Biochemist: The target is an SH3 beta-barrel fold-containing protein from Bacteroides.

Target sequence: MKKQRKISLGKQEEWRNKRAKHIVFEKEYTETCAAWMVKRIEALIDYMQYGHAVIAYYKQDGTFCLVRATLRHYETDFGQPYDADKMYTTLVYQDVELQRWNTFRIENFLEWKPVV

Starting minibinder: SLSPAIFGGYKIFKDMVKYYLEGNEEMVRRIAKELFTEEELKELIREGLGLMPERLRPAVERVIELSAEALGADPEEFLEIYRQ

This is the structural model for those sequences.
């Protein structure tokens, strides 16, 4: 599922490419691995609009982090819909267990699964 | 080199081995249950875990066993894949 607001396919591809280039620059991963990570992140953002996900990522200090996350309450809490394109190098989420908003850098993303 | 689909799982597995070596088997089981399916773990074993240092082989086998158990699967089936 894409973002709730519709954007052109060319614009989506532009943001996808910017994220992938950022990951390659920061981590020196292959372009293929970075593209895969961005696709997973896009799916995660879409899912979190409506549900909870478990996410694995590294904090800036290298620590492994496993969180339960959502974006369902973003608009209520911030007064506007979530716009992933404004901060394309970070991903915002609400930690369900701590009930706090947090972020991580997309180059540190590992994987996610839906909480069912 | 690893395929893109296995890349994240491999890095997660390395952290699971680290948790195991630190004595934290509960975190190993939790990560396995929440982030892997049986098929994903089998594919990781088949395609990725040969890159792990040989000195870590006993720890890798224990993490495979704990993970298969957490997924409700037969550890010996998964270990046979690794021992190929």
């Amino acid at each position: 599922m894409k973002k709730q607001r519709k954007i052109s396919l060319g614009k989506q591809e532009e943001w996808r490419n910017k994220r992938a280039k950022h990951i390659v620059f920061e981590k020196e991963y292959t372009e293929t691995c970075a593209a895969w990570m961005v696709k997973r992140i896009e799916a995660l953002i879409d899912y979190m609009q409506y549900g909870h996900a478990v996410i694995a990522y590294y904090k800036q200090d290298g620590t492994f982090c496993l969180v339960r996350a959502t974006l369902r309450h973003y608009e209520t809490d911030f007064g506007q819909p979530y716009d992933a394109d404004k901060m394309y190098t970070t991903l915002v989420y609400q930690d369900v267990e701590l009930q706090r908003w947090n972020t991580f850098r997309i180059e540190n993303f590992l994987e996610w699964k839906p909480v069912v | 080199s690893l395929s893109p689909a296995i890349f994240g799982g491999y890095k997660i597995f390395k952290d699971m081995v680290k948790y195991y070596l630190e004595g934290n088997e509960e975190m190993v089981r939790r990560i396995a249950k929440e982030l892997f399916t049986e098929e994903e773990l089998k594919e990781l074993i088949r395609e990725g875990l040969g890159l792990m240092p040989e000195r870590l082989r006993p720890a890798v086998e224990r993490v495979i066993e704990l993970s298969a158990e957490a997924l409700g699967a037969d550890p010996e089936e998964f270990l046979e894949i690794y021992r190929q």

Structural biologist: Every structure and effect we discuss is computed rather than measured.

Biochemist: Is this binder improved by Ile31→Leu, in its second helix?

Structural biologist: It appears not; predicted binding worsens sharply. Isoleucine rests against the target's Phe64. Leucine keeps that contact and adds Leu66, but the binder's Tyr19 loses touch with Phe64. Moving the side chain's branch outward may disturb the fit around that ring. We keep the starting design.

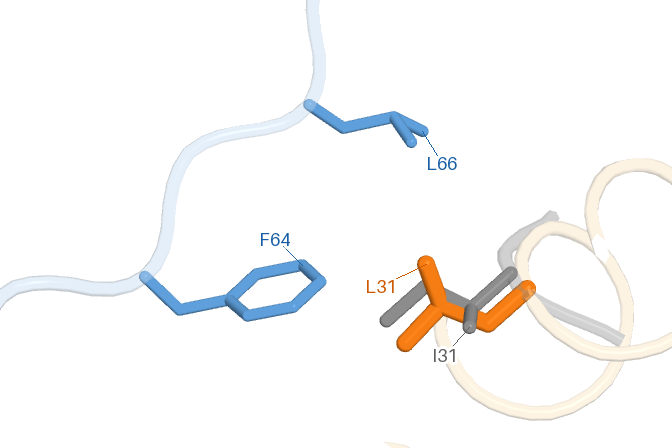
Ile31→Leu beside the target's Phe64 and Leu66, with the old side chain gray, the new one orange and target residues blue. Only one of the repeated predictions is pictured each time, with dashes for its possible hydrogen bonds; the description keeps to bonds found in a majority of the models.

Biochemist: What is the net effect of Asp15→Gly, in the first helix?

Structural biologist: A net loss in predicted binding, so we drop it. Aspartate hydrogen-bonds to the target's Tyr58 and lies against both Tyr58 and Phe64. Glycine only grazes Tyr58, although the binder's Lys11 gains a backbone hydrogen bond to it. Having no side chain probably leaves Phe64 less covered and may loosen the helix.

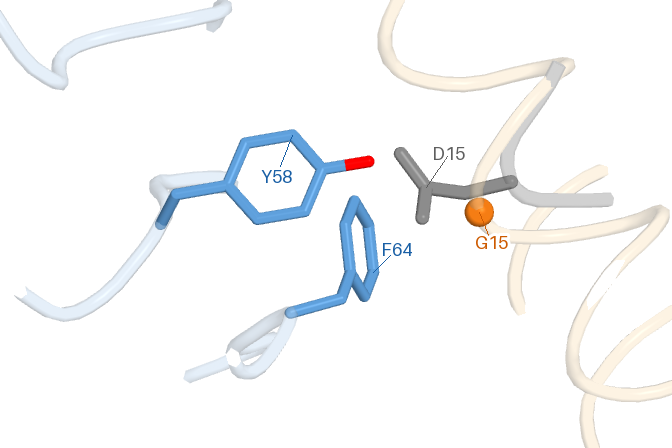
Asp15→Gly with the target's Tyr58 and Phe64.

Biochemist: How does predicted affinity change with Ile31→Val?

Structural biologist: It holds steady, and the incumbent stays. Valine still meets the target's Phe64, and the binder's Met27 picks up Leu66. Unlike leucine, valine branches next to the backbone as isoleucine does, which suggests that shape matters here.

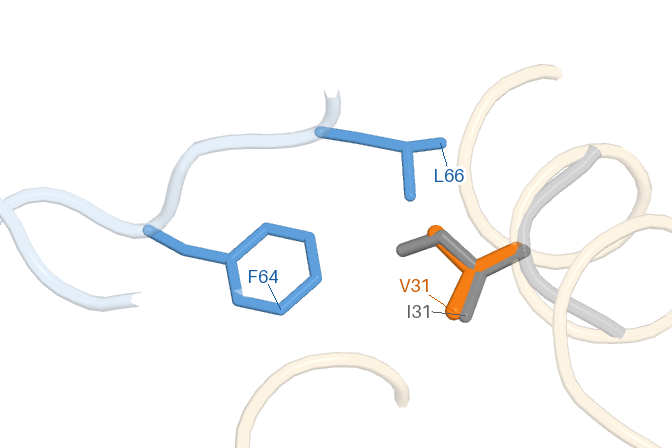
Ile31→Val with the target's Phe64 and Leu66.

Biochemist: Does the binder attach better after Asp15→Glu?

Structural biologist: Yes, it is predicted to attach better, and this becomes the incumbent. Glutamate keeps the hydrogen bond to the target's Tyr58 and the contacts with Tyr58 and Phe64, while the binder's Ile12 gains Ala56. Such similar contacts don't really explain the gain, though glutamate generally suits a helix better than aspartate.

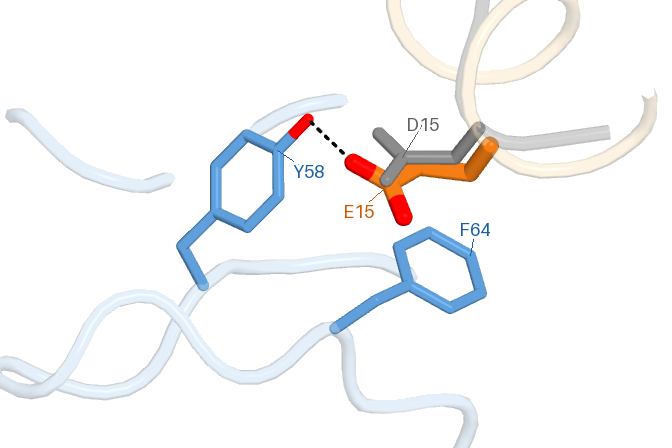
Asp15→Glu with the target's Tyr58 and Phe64.

Biochemist: Does Gly8→Leu, also in the first helix, weaken binding?

Structural biologist: No, it strengthens predicted binding. Glycine hardly reaches the target's Leu110, whereas leucine settles against Trp36 and Met37 on a target helix. The binder's Lys11 trades its hydrogen bond to Tyr29 for a packing contact, and the target's Ala56 now meets the binder's Leu35 instead of Ile12. Covering a hydrophobic patch is the likely benefit. The incumbent now carries Leu8 and Glu15.

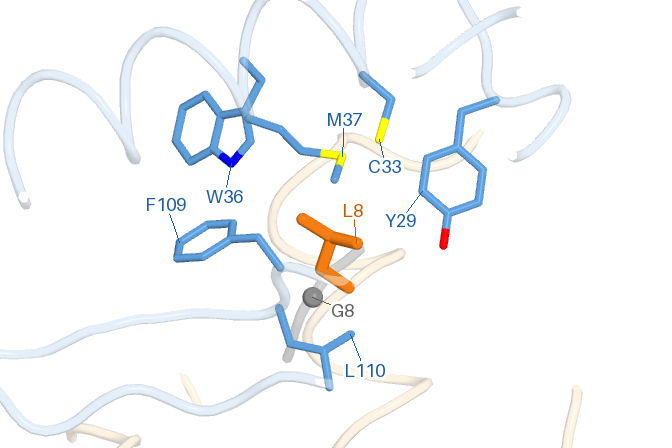
Gly8→Leu among the target's Tyr29, Cys33, Trp36, Met37 and Leu110.

Biochemist: Would Arg30→Tyr, in the second helix, hurt the binder's grip?

Structural biologist: No, predicted binding holds steady. Arginine touches the target's Leu66 and forms a salt bridge with Glu97; tyrosine keeps only Leu66. The charge pair seems dispensable, but with nothing gained, Arg30 stays.

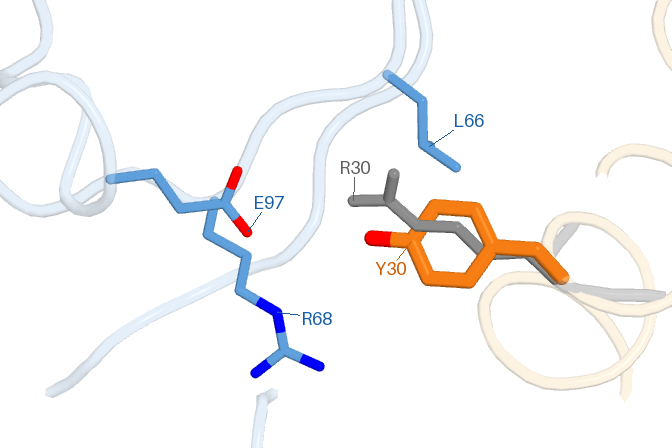
Arg30→Tyr with the target's Leu66, Arg68 and Glu97.

Biochemist: Is the incumbent improved by Leu8→Ile?

Structural biologist: It appears not; the prediction is about the same. Isoleucine keeps the target's Trp36 and exchanges Met37 for Cys33 and Leu110, while the binder's Lys11 loses Tyr29. Either hydrophobic shape seems able to cover this patch. Leucine remains.

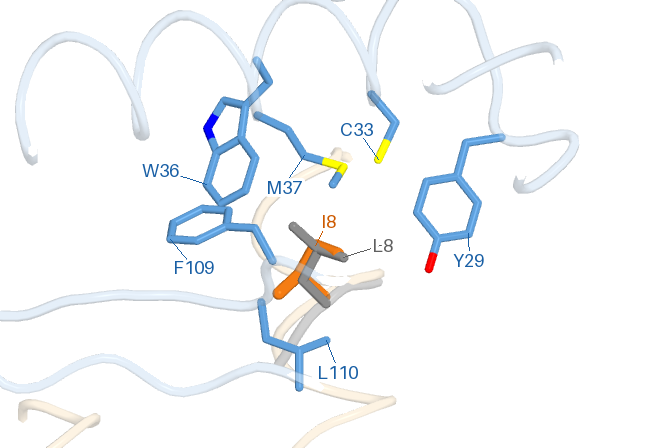
Leu8→Ile among the target's Cys33, Trp36, Met37 and Leu110.

Biochemist: What is the net effect of Lys11→Phe, a helical turn further along?

Structural biologist: No net effect is predicted. Lysine lies against the target's Tyr29 and Leu110. Phenylalanine keeps only Leu110, while the binder's Leu8 gains both. The contacts are redistributed with no evident reward for a ring, so Lys11 stays.

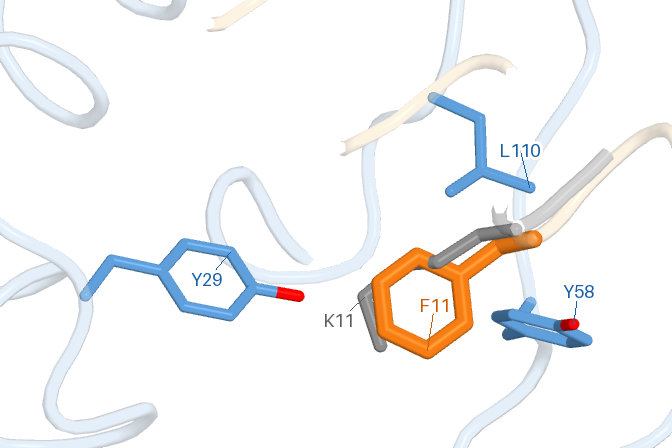
Lys11→Phe with the target's Tyr29, Tyr58 and Leu110.

Biochemist: And how does predicted affinity respond to Lys11→Asn?

Structural biologist: It holds steady. The shorter asparagine merely brushes the target's Tyr29, Tyr58 and Leu110, giving up lysine's closer packing. That packing and the positive charge apparently contribute little. The incumbent stands.

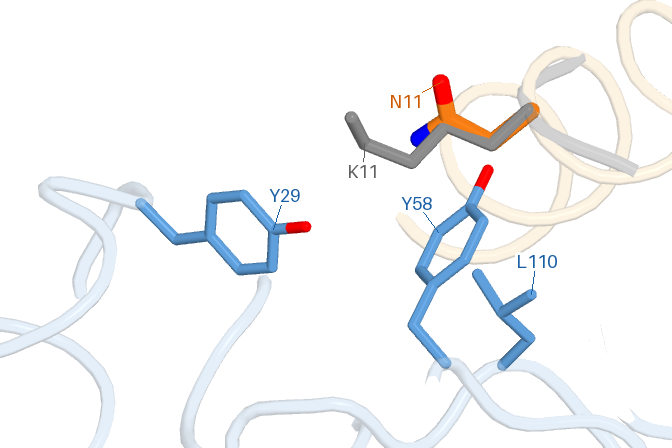
Lys11→Asn with the target's Tyr29, Tyr58 and Leu110.

Biochemist: Does the binder attach better after Glu15→Ser?

Structural biologist: No, about as before in the prediction, so Glu15 stays. Serine retains the target's Phe64 but loses Tyr58, hydrogen bond included. The binder's Lys11 moves against Tyr58 and Ile12 against Phe64, so neighbours may be compensating.

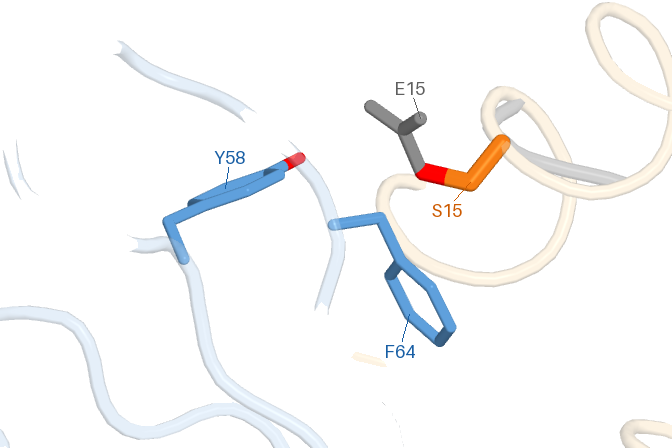
Glu15→Ser with the target's Tyr58 and Phe64.

Biochemist: Does Tyr19→Ile, further along that helix, weaken binding?

Structural biologist: No, predicted binding looks unaffected. Tyrosine leans on the target's Phe64, which isoleucine scarcely reaches, and the binder's Ile12 gains that contact. We keep Tyr19, but it seems replaceable, so its lost contact may not account for the earlier Ile31→Leu result.

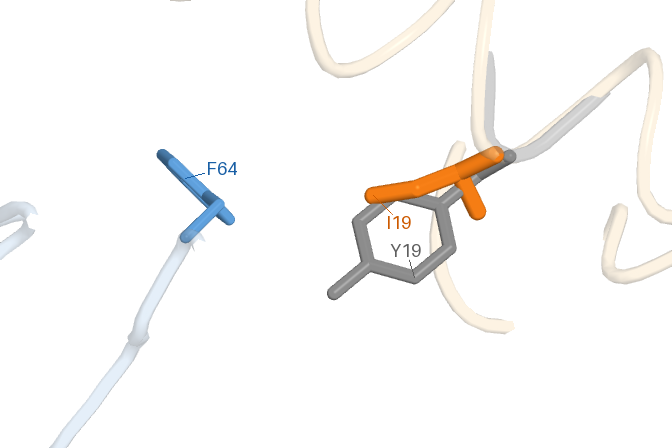
Tyr19→Ile with the target's Phe64.

Biochemist: Would Glu34→Asp, in the second helix, hurt the grip?

Structural biologist: No, it is expected to hold steady. Both acids touch the target's Val54. The starting design's salt bridge from Glu34 to the target's Arg68 is already absent in the incumbent, so shortening the side chain probably has little to break. Glu34 remains.

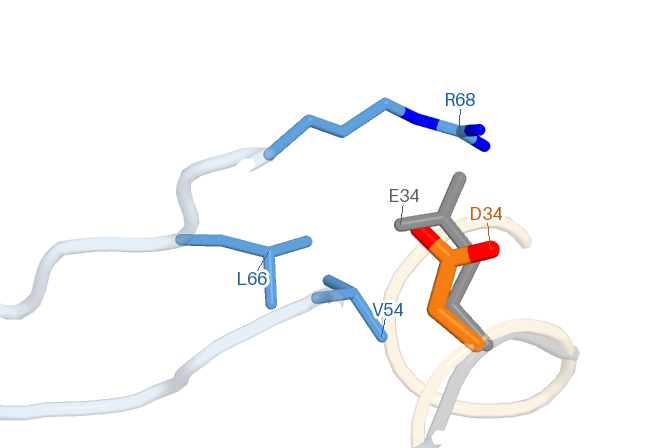
Glu34→Asp with the target's Val54, Leu66 and Arg68.

Biochemist: Is the binder improved by Arg30→Leu?

Structural biologist: It appears not; predicted binding is essentially unchanged, and the incumbent stays. Like tyrosine, leucine keeps the target's Leu66 and gives up the salt bridge to Glu97. Some nonpolar surface against Leu66 seems sufficient, and arginine's long stem already supplies it.

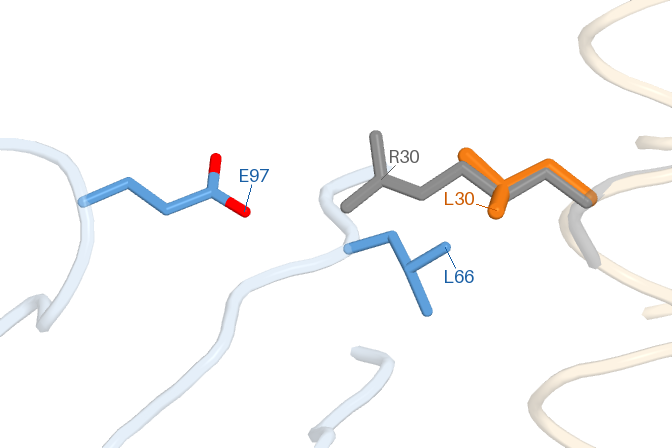
Arg30→Leu with the target's Leu66 and Glu97.

Biochemist: What is the net effect of Glu15→Ala?

Structural biologist: None is predicted, so we retain glutamate. Alanine loses the target's Tyr58 but still touches Phe64, as the binder's Ile12 now does too. In this incumbent the hydrogen bond looks optional. Glycine's cost may instead reflect its flexibility or the missing Phe64 contact, though that round precedes the addition of Leu8.

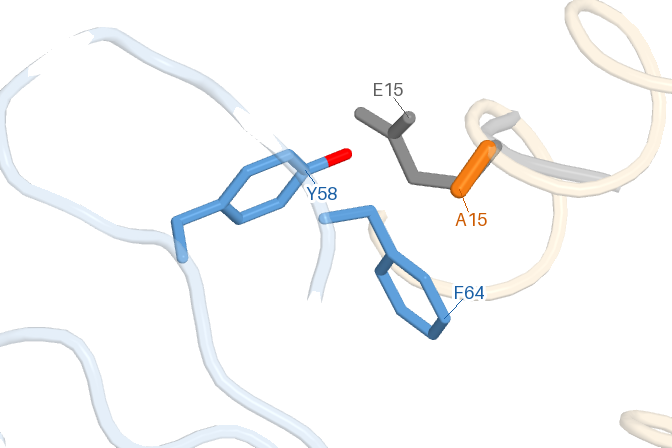
Glu15→Ala with the target's Tyr58 and Phe64.

Biochemist: How does predicted affinity change with Leu35→Trp, in the second helix?

Structural biologist: It falls steeply. Leucine nestles against Val54, Ala56 and Leu66 on the target's strands, with a backbone hydrogen bond to Lys113. Tryptophan keeps all this and adds packing against Glu111, Trp112 and Lys113. However, although the binder's Ile12 gains Phe64, its Tyr19, Arg30 and Glu34 lose Phe64, Leu66 and Val54, respectively. The bulky ring plausibly props the binder away from the strands. We keep leucine.

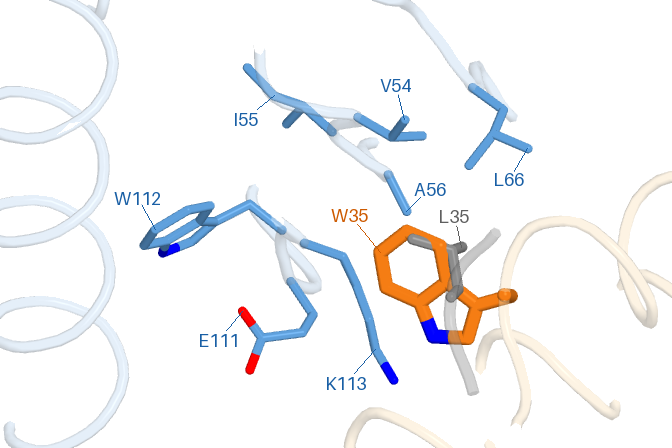
Leu35→Trp among the target's Val54, Ala56, Leu66, Glu111, Trp112 and Lys113.

Biochemist: Does the binder attach better after Lys11→Ile?

Structural biologist: No, it is modelled to attach about as before. Isoleucine keeps the target's Leu110 and swaps Tyr29 for Tyr58. Charged, polar, aromatic and aliphatic side chains all fare alike here, suggesting a permissive position. Lysine stays.

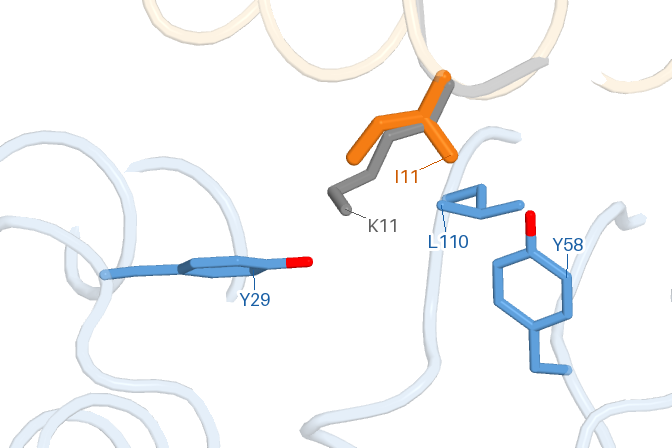
Lys11→Ile with the target's Tyr29, Tyr58 and Leu110.

Biochemist: Does Leu35→Ile weaken binding?

Structural biologist: No, predicted binding looks unaffected, and the incumbent stands. Isoleucine keeps the target's Ala56 and Leu66 and the backbone hydrogen bond to Lys113, trading Val54 for Glu111; the binder's Ile12 gains Phe64. This site seems to accept a different shape at leucine's size.

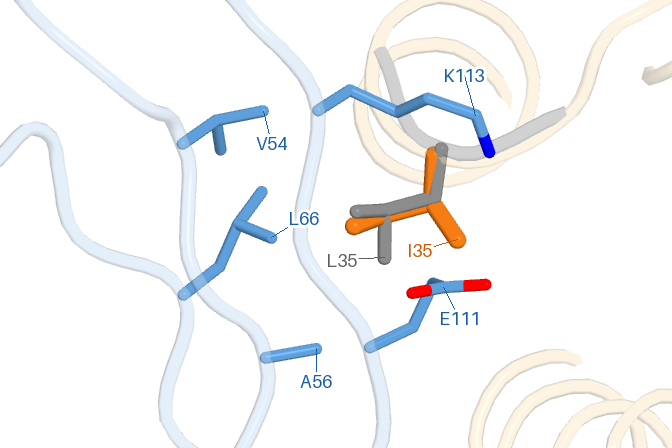
Leu35→Ile among the target's Val54, Ala56, Leu66, Glu111 and Lys113.

Biochemist: Which design comes out best overall?

Structural biologist: The one carrying Gly8→Leu + Asp15→Glu. It is predicted to bind far better than the start, with a confidently modelled interface.

Final sequence: SLSPAIFLGYKIFKEMVKYYLEGNEEMVRRIAKELFTEEELKELIREGLGLMPERLRPAVERVIELSAEALGADPEEFLEIYRQ

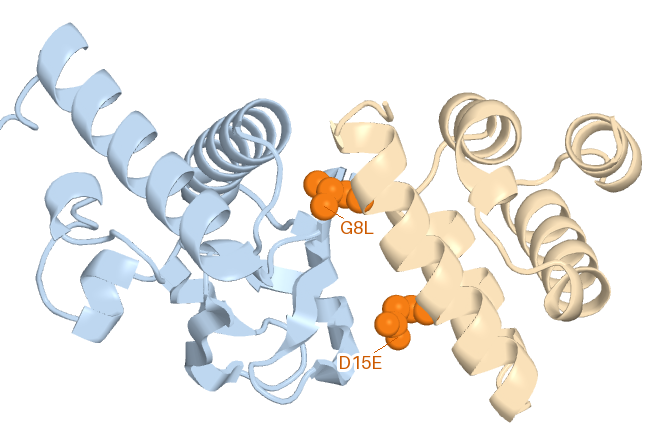
The final complex, with the target pale blue, the binder pale orange and the side chains that differ from the start as orange spheres.

Biochemist: So what does this target want from a binder?

Structural biologist: The predictions favor well-fitted hydrophobic contact in two areas. On the target's helix, Trp36 is best covered by leucine or isoleucine at binder position 8. The binder's Pro4, Ala5 and Phe7 also sit in this region, though they are untested.

On the target's strands, the predictions favor isoleucine or valine at binder position 31 against Phe64, and leucine or isoleucine at 35 against Ala56 and Leu66. At 15, beside the target's Tyr58 and Phe64, glutamate beats aspartate, and serine or alanine does about as well as glutamate once Leu8 is present. Binder positions 11, 19, 30 and 34 tolerate the mutations tried, while the salt bridge from the binder's Glu40 to the target's Lys113 is untested.

The choices to avoid are glycine at 8 or 15, leucine at 31 and tryptophan at 35. Those last two each touch more of the target themselves yet sharply lower predicted binding, so the fit of the whole interface appears to matter more than one side chain's reach.